# Fitting a helical minibinder to ribosomal protein bL9

An exposed stretch of β-strands and loops poses a mixed chemical problem. Small hydrophobic side chains lie among charged ones and open backbone groups, so a binder has to cover the nonpolar surface without leaving polar atoms stranded. The target here was large ribosomal subunit protein bL9 from Actinomycetota, or possibly one domain of it, and the binder was a 94-residue minibinder. Every structure and every change in binding described here was computed, not measured.

Target sequence: MKVILKRDVDNLGEAGDVVDVANGYGNNYLVPRGLAMRATKGALADAEAMQRSRQRRAERSRAAAEEQQAELERAPVVLTANADDEGTLYGSVGVTQVAKGISEQLGAKVEKKRIRLDRPIKETGVHDVPVQLHADVVATVRVEIAPA

Starting binder: MSYREVLEEIRRASDDPRVQRLVEERAAAVDAAMAGEYPSVEELQRILLARSGELSSRIFQLVKSDPALDRRFKRLMTAYLRALVRDMKRAQAQ

Co-folded model of the target and the binder:
Amino acid sequence: MKVILKRDVDNLGEAGDVVDVANGYGNNYLVPRGLAMRATKGALADAEAMQRSRQRRAERSRAAAEEQQAELERAPVVLTANADDEGTLYGSVGVTQVAKGISEQLGAKVEKKRIRLDRPIKETGVHDVPVQLHADVVATVRVEIAPA
Amino acid sequence: MSYREVLEEIRRASDDPRVQRLVEERAAAVDAAMAGEYPSVEELQRILLARSGELSSRIFQLVKSDPALDRRFKRLMTAYLRALVRDMKRAQAQ
Repeated sequence: MKVILKRDVDNLGEAGDVVDVANGYGNNYLVPRGLAMRATKGALADAEAMQRSRQRRAERSRAAAEEQQAELERAPVVLTANADDEGTLYGSVGVTQVAKGISEQLGAKVEKKRIRLDRPIKETGVHDVPVQLHADVVATVRVEIAPA
Repeated sequence: MSYREVLEEIRRASDDPRVQRLVEERAAAVDAAMAGEYPSVEELQRILLARSGELSSRIFQLVKSDPALDRRFKRLMTAYLRALVRDMKRAQAQ
């Protein structure tokens, strides 16, 4: 019998796969446990509609991230901080200050965990800060830190 | 190095006439701002830093496809930013 998997099943397939199984295995194990459904004409139509819906949603999510990338990259975020004569900050600039600058100067709200700053910025100048918006979309926010 | 000397190094870093026009426009705008009168040093600093951001953004759009050139311009813009603030503060301390 043919079944459509509702979740990943080891040694059988992934969620959404149509697989051919023994009738007992399908009817007495997979289907009753919600691991699969019978691949009837109606179930195949439903599975195809769900796949199209998921793909459209993923495309809209990526498109929205690309729009946000353009907004984050349209201008630098300009911050000031106290520094010595050689440009070394007395403190540092971290994700909190970068997120605040993005909100105030670019009008975008970005979660701090998306801001990929491995260590606080300790120098004046121009710094490129990656912001992960989507699995496939990374914005590069240019942060300029001027001495106060 | 003065902010003017750093701007000249930015101009020489590329043969692109769009970069050269941006540098010339910015040098004139900074000179005019430095000669003007402002309610405070903080207001002058705000103006100068916004113009630095505009220069940096426009240059990046022109060089972003060339990583070596982009790295060079990031270093030069860092030097420009530091020189600009230092020179502004020295002029205002008189």

The binder initially met the target with helices 3 and 4. Its L49, L81 and V85 covered the target's A146 and P147, while S56 and T78 made hydrogen bonds to the target's E144 and the backbone of its V126. The binder's F60, D70 and K74 gathered around the target's R142, with the latter two also near D128. Each trial applied one or more substitutions to the template, meaning the best design up to that point.

## The surface around the target's R142

Trial 1 combined F60W, S65A and D70E. Should these be adopted, the prediction ran, the target would be held far more weakly. In the template, F60 had rested against the target's R142, D70 had formed a salt bridge with it, and S65 lay in a loop without lasting target contact. The variant could not be placed reliably on the target, so there were no new contacts to interpret and no single substitution could be blamed. The starting design remained the template.

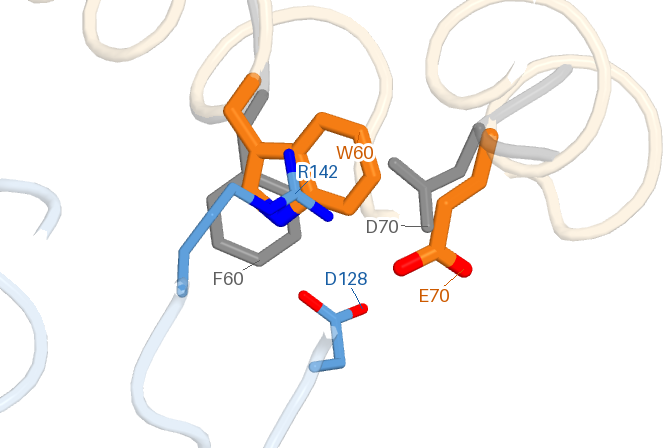
Binder substitutions D70E and F60W overlaid on the earlier pose near the target's D128 and R142, with old side chains gray, new ones orange and target residues blue. The close-ups each come from a single predicted structure, whose polar contacts are dashed; the text counts only contacts that most of the models share.

Trial 2 made L55F, D70E and M77I, together a predicted gain for binding. Like D70, E70 paired with the target's R142, but it no longer sat close to the like-charged D128. I77 packed against the target's V126, which methionine had only grazed. Position 55 stayed out of contact, and the binder's K74 stopped packing on R142. Less repulsion and better hydrophobic contact were both plausible causes, though this trial could not separate them. All three substitutions entered the template.

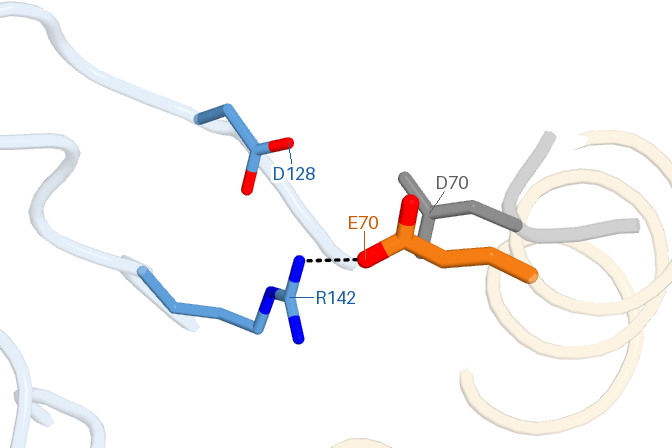
D70E on the binder, beside the target's D128 and R142.

Trial 3 tested F60W alone, and the modelled binder bound the target far better. Phenylalanine had lain against the target's R142. Tryptophan kept that contact, extended onto V126 and hydrogen-bonded to E144. Its indole offers a broad face and an NH donor, which probably suited a spot where nonpolar surface adjoins a carboxylate. W60 was carried forward. Two of the substitutions from trial 1 had now appeared in improved designs, casting suspicion on S65A, although the backgrounds differed too.

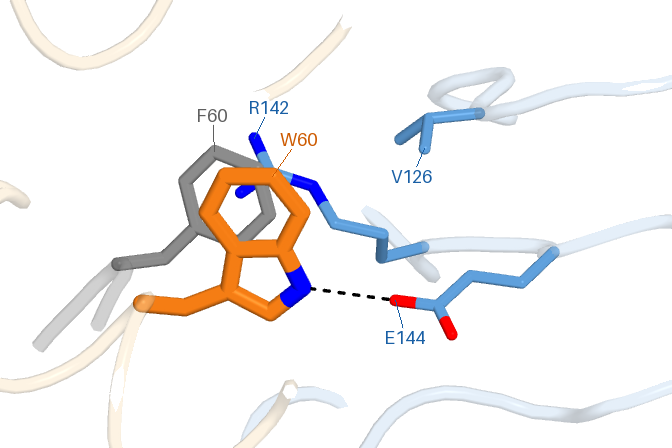
F60W on the binder, with the target's V126, R142 and E144.

## Near the target's P76 and V126

For S57D, in trial 4, predicted binding was far lower. The binder's S57 had fitted against the target's P76, whereas aspartate merely brushed V126 in a different pose. A carboxylate is costly to strip of water, and a proline ring offers it no compensating partner, which may explain the rearrangement. Serine stayed.

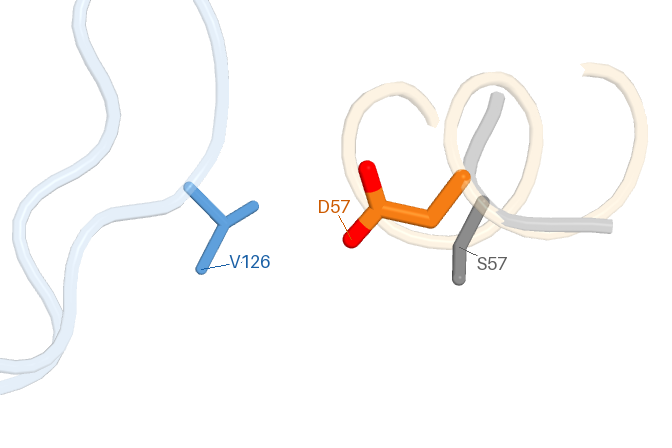
S57D near the target's V126, with the old binder overlaid on the new pose.

Trial 5 introduced I77V, with which the target was expected to be held much more weakly. Isoleucine had packed against the target's V126, but valine made no lasting contact and the binder adopted another pose. The two side chains are both β-branched and differ by just one carbon, so reach appeared to matter as well as hydrophobicity. The template kept I77.

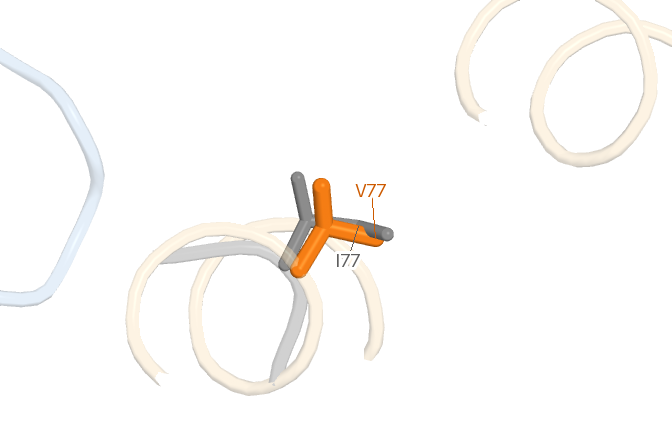
I77V, with the old binder overlaid on the new pose and no target residue near enough to draw.

## Along the rim of the interface

Q45N, in trial 6, was a predicted loss for binding. Glutamine had lightly touched the target's T80, P147 and A148, and the shorter asparagine reached only T80. Elsewhere, the binder's R82 gave up its hydrogen bond to the target's T124, instead bonding to the backbone of D85 and leaning on E86. Reduced coverage at the rim may have contributed, but such faint contacts did not clearly account for the loss. Q45 was retained.

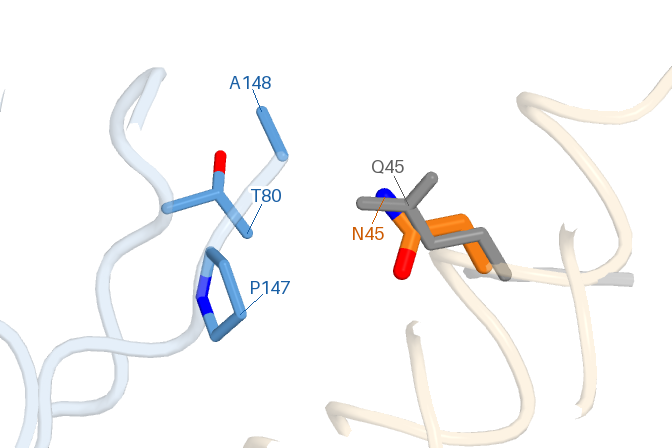
Q45N on the binder, with the target's T80, P147 and A148.

Trial 7 paired R46Q with I47K, and the modelled binder bound the target about as well as before. Neither position made sustained target contact before or after, which probably explained why a positive charge could move between them with so little effect. The template was unchanged.

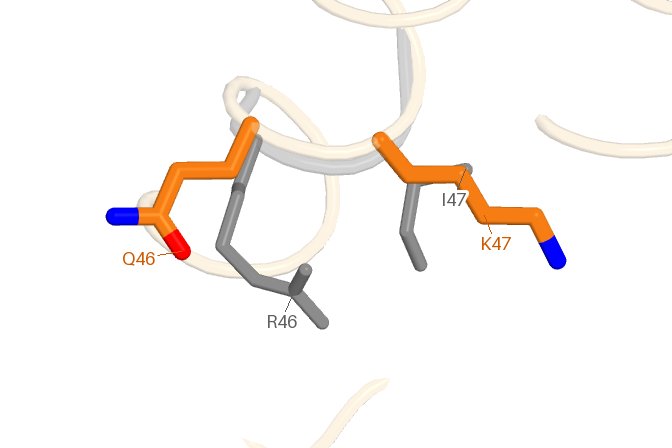
R46Q and I47K on the binder, with no target residue near enough to draw.

For R82I, in trial 8, computed binding was roughly steady. Arginine had hydrogen-bonded to the target's T124 and packed on P147, while isoleucine only skimmed both. Those contacts evidently added little, perhaps because water competes well for an exposed hydrogen bond. This also made the loss of the same bond an unlikely explanation for trial 6. With nothing gained, R82 stayed.

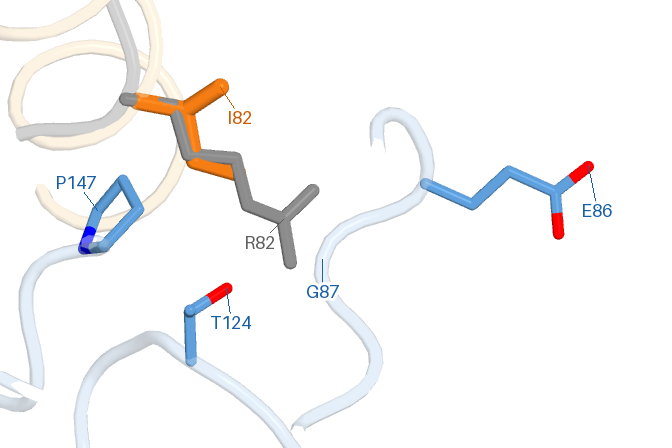
R82I on the binder, with the target's E86, G87, T124 and P147.

## The target's G125, V126 and C-terminal strand

Trial 9 made T78V, which was predicted to loosen the hold on the target greatly. The binder's T78 had packed on the target's G125 and hydrogen-bonded to the backbone of V126. Valine, similar in shape but with a methyl in place of the hydroxyl, kept only the packing. The binder's W60 and I77 also lost contact with V126, its L49 slid from A146 to the target's V78, and its V85 picked up A148. The hydroxyl therefore seemed to hold the surrounding hydrophobic contacts in register, and threonine was kept.

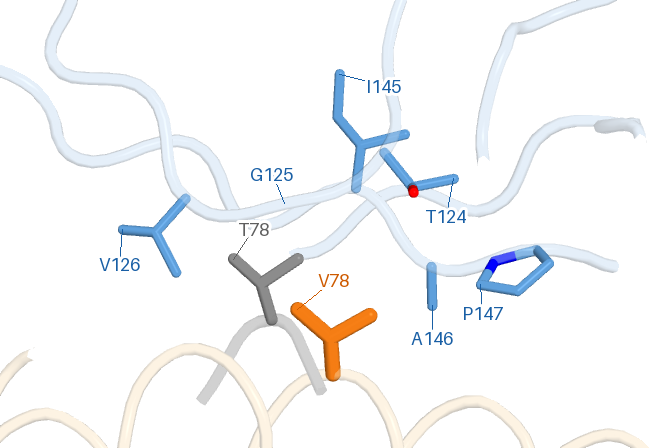
T78V on the binder, with the target's T124, G125, V126, I145, A146 and P147.

In trial 10, I77N with V85A was a large predicted loss for binding. I77 had covered the target's V126 and V85 its P147. Neither the polar asparagine nor the small alanine maintained a contact, and the pose changed. The result agreed with the sensitivity of position 77 in trial 5, so the cost of V85A itself remained unknown. Both were discarded.

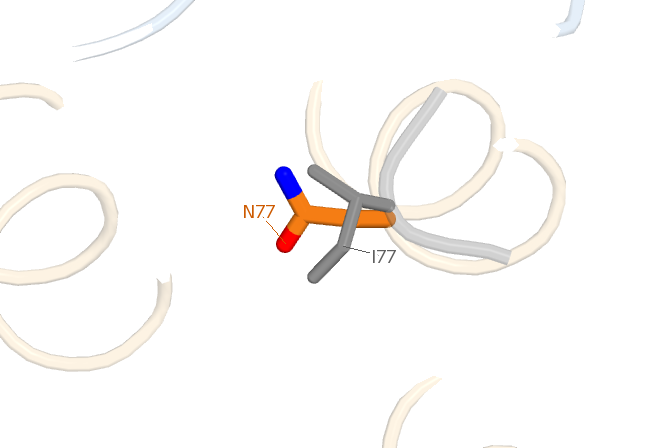
I77N, with the old binder overlaid on the new pose and no target residue near enough to draw.

Trial 11 brought together L49V, S56Q and L81F, and the modelled binder bound the target far worse. Both leucines had packed on the target's A146, and S56 had hydrogen-bonded to E144. In the altered pose, V49 met the target's V78, F81 met P147, and Q56 only grazed T124 and G125. Shrinking one side chain while enlarging two may have spoiled the fit along the strand, though their separate effects were unresolved. None was kept.

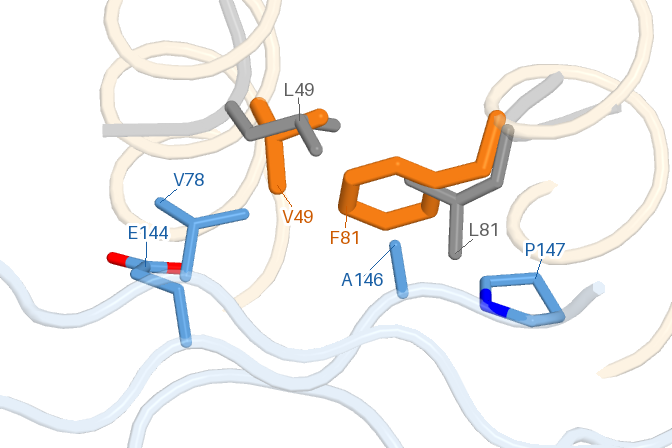
L49V and L81F with the target's V78, E144, A146 and P147, the old binder overlaid on the new pose.

For L49N, in trial 12, expected binding was much lower. Asparagine gave up leucine's contact with the target's A146, packing instead on T80 and hydrogen-bonding to the backbone of P147. The binder's K89 lost its bond to the backbone of A148, while its K74 was no longer near the like-charged R142. Apparently neither the new bond nor the reduced repulsion made up for what was lost. L49 remained.

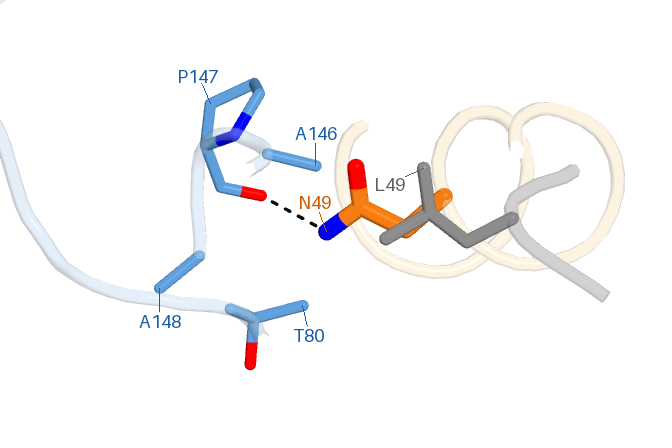
L49N on the binder, with the target's T80, A146, P147 and A148.

## Across from the target's E144, R142 and R74

Trial 13 combined G53L, S56H and W60D. Were these adopted, the target was predicted to be held more weakly. Glycine had scarcely touched the target's P76 and V78, whereas leucine, in a new pose, packed against G125, E144, I145 and A146. H56 and D60 made no lasting contacts, forfeiting both hydrogen bonds to E144 and the tryptophan's packing on V126 and R142. The leucine may have offset part of that damage, but it was never tested alone. The template stood.

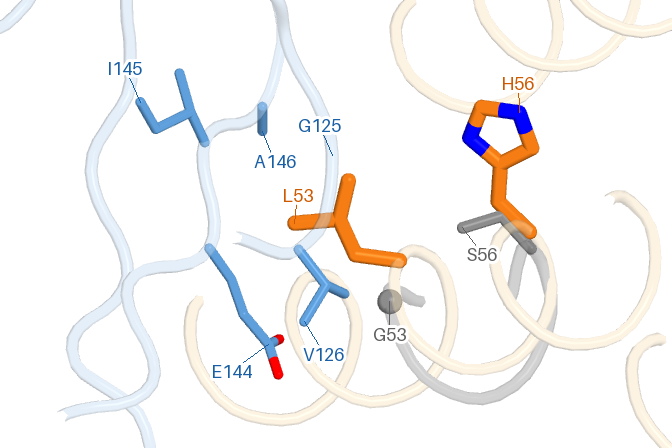
G53L and S56H with the target's G125, V126, E144, I145 and A146, the old binder overlaid on the new pose.

Trial 14 reverted one position with E70D, a large predicted loss for binding. Glutamate's salt bridge to the target's R142 disappeared, aspartate found no steady partner, and the pose shifted. Aspartate had reached R142 in the starting design, so the value of the extra methylene probably depended on the surrounding residues, which now included W60 and I77. E70 was retained.

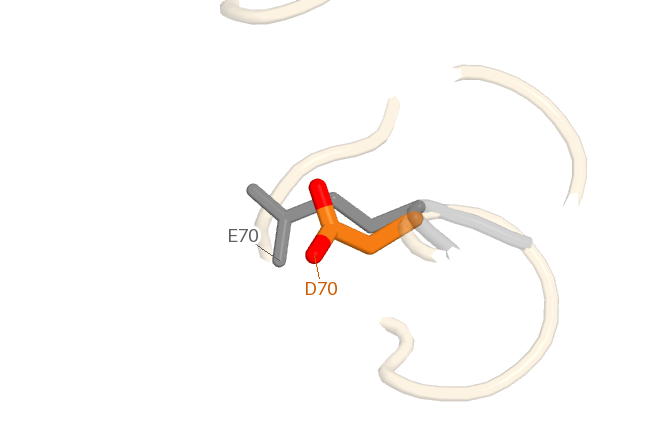
E70D, with the old binder overlaid on the new pose and no target residue near enough to draw.

Trial 15 made R26H and Q61N, and the modelled binder bound the target better. Position 26, in helix 2, was out of contact with either residue, and shortening position 61 removed a faint touch on the target's R74. The binder's R82 gained a hydrogen bond to the backbone of the target's E86. These small differences did not readily explain the improvement, and neither substitution could be credited alone. Both joined the template.

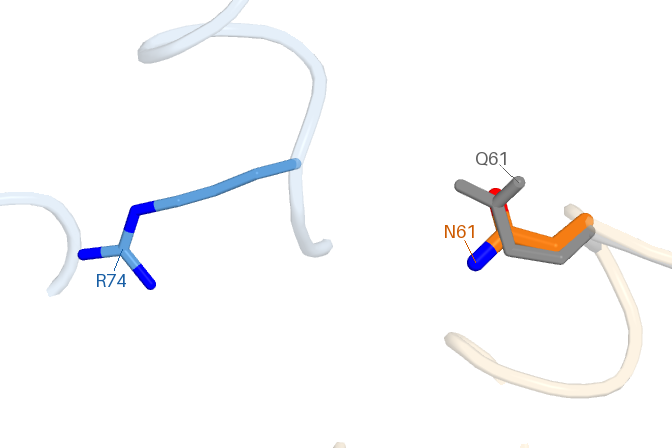
Q61N on the binder, near the target's R74.

For S56P with E70D, in trial 16, predicted binding was far lower. S56 had hydrogen-bonded to the target's E144 and E70 had paired with R142, but the variant yielded no trustworthy pose. Proline lacks both a hydroxyl and a backbone NH and tends to distort helices. However, E70D had already been damaging alone, so proline's share was uncertain. Neither was carried forward.

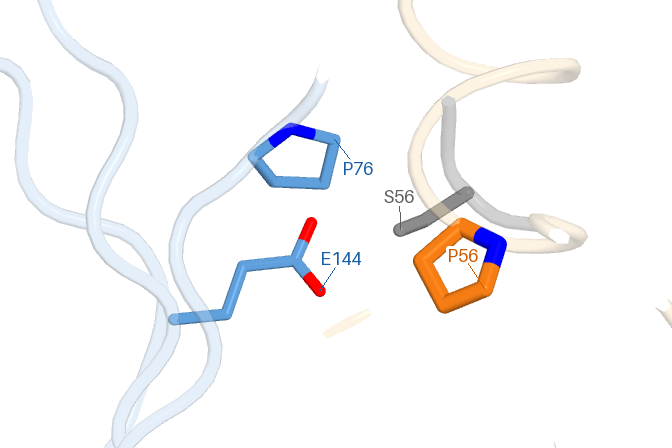
S56P overlaid on the earlier pose, with the target's P76 and E144.

## What this surface of bL9 asks of a binder

The best design overall came from trial 15 and carried R26H, L55F, F60W, Q61N, D70E and M77I. It was predicted to bind far better than the starting design, with a confidently modelled interface.

Final binder: MSYREVLEEIRRASDDPRVQRLVEEHAAAVDAAMAGEYPSVEELQRILLARSGEFSSRIWNLVKSDPALERRFKRLITAYLRALVRDMKRAQAQ

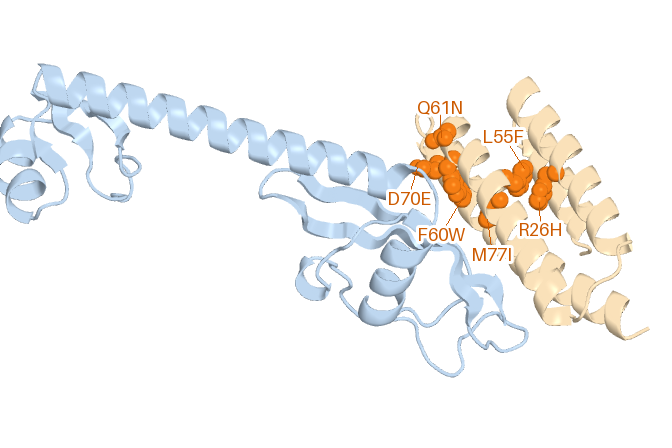
The whole final complex, with the target pale blue, the binder pale orange and side chains that differ from the start as orange spheres.

The predictions favored a binder built around the target's V126, R142 and E144. Tryptophan at binder position 60 engaged all three. Isoleucine at 77 supplied the reach to pack on V126, threonine at 78 offered a hydroxyl to its backbone, and glutamate at 70 paired with R142. Leucine at 49 was preferred against the target's A146, small uncharged serine at 57 against P76, and glutamine over asparagine at 45.

The binder's S56, L81 and V85 also contacted the target, but were changed only in groups, so the case for keeping them was less direct. Its K74 and K89, which bonded to the target's D128 and the backbone of A148, went untested. Positions 46, 47 and 82 tolerated the substitutions tried.

The predictions argued against shortening the side chains at binder positions 70 and 77, removing the hydroxyl at 78, placing an acid at 57, or trading hydrophobic cover at 49 for a polar contact. On this surface, even a difference of one carbon could be enough to change the modelled pose.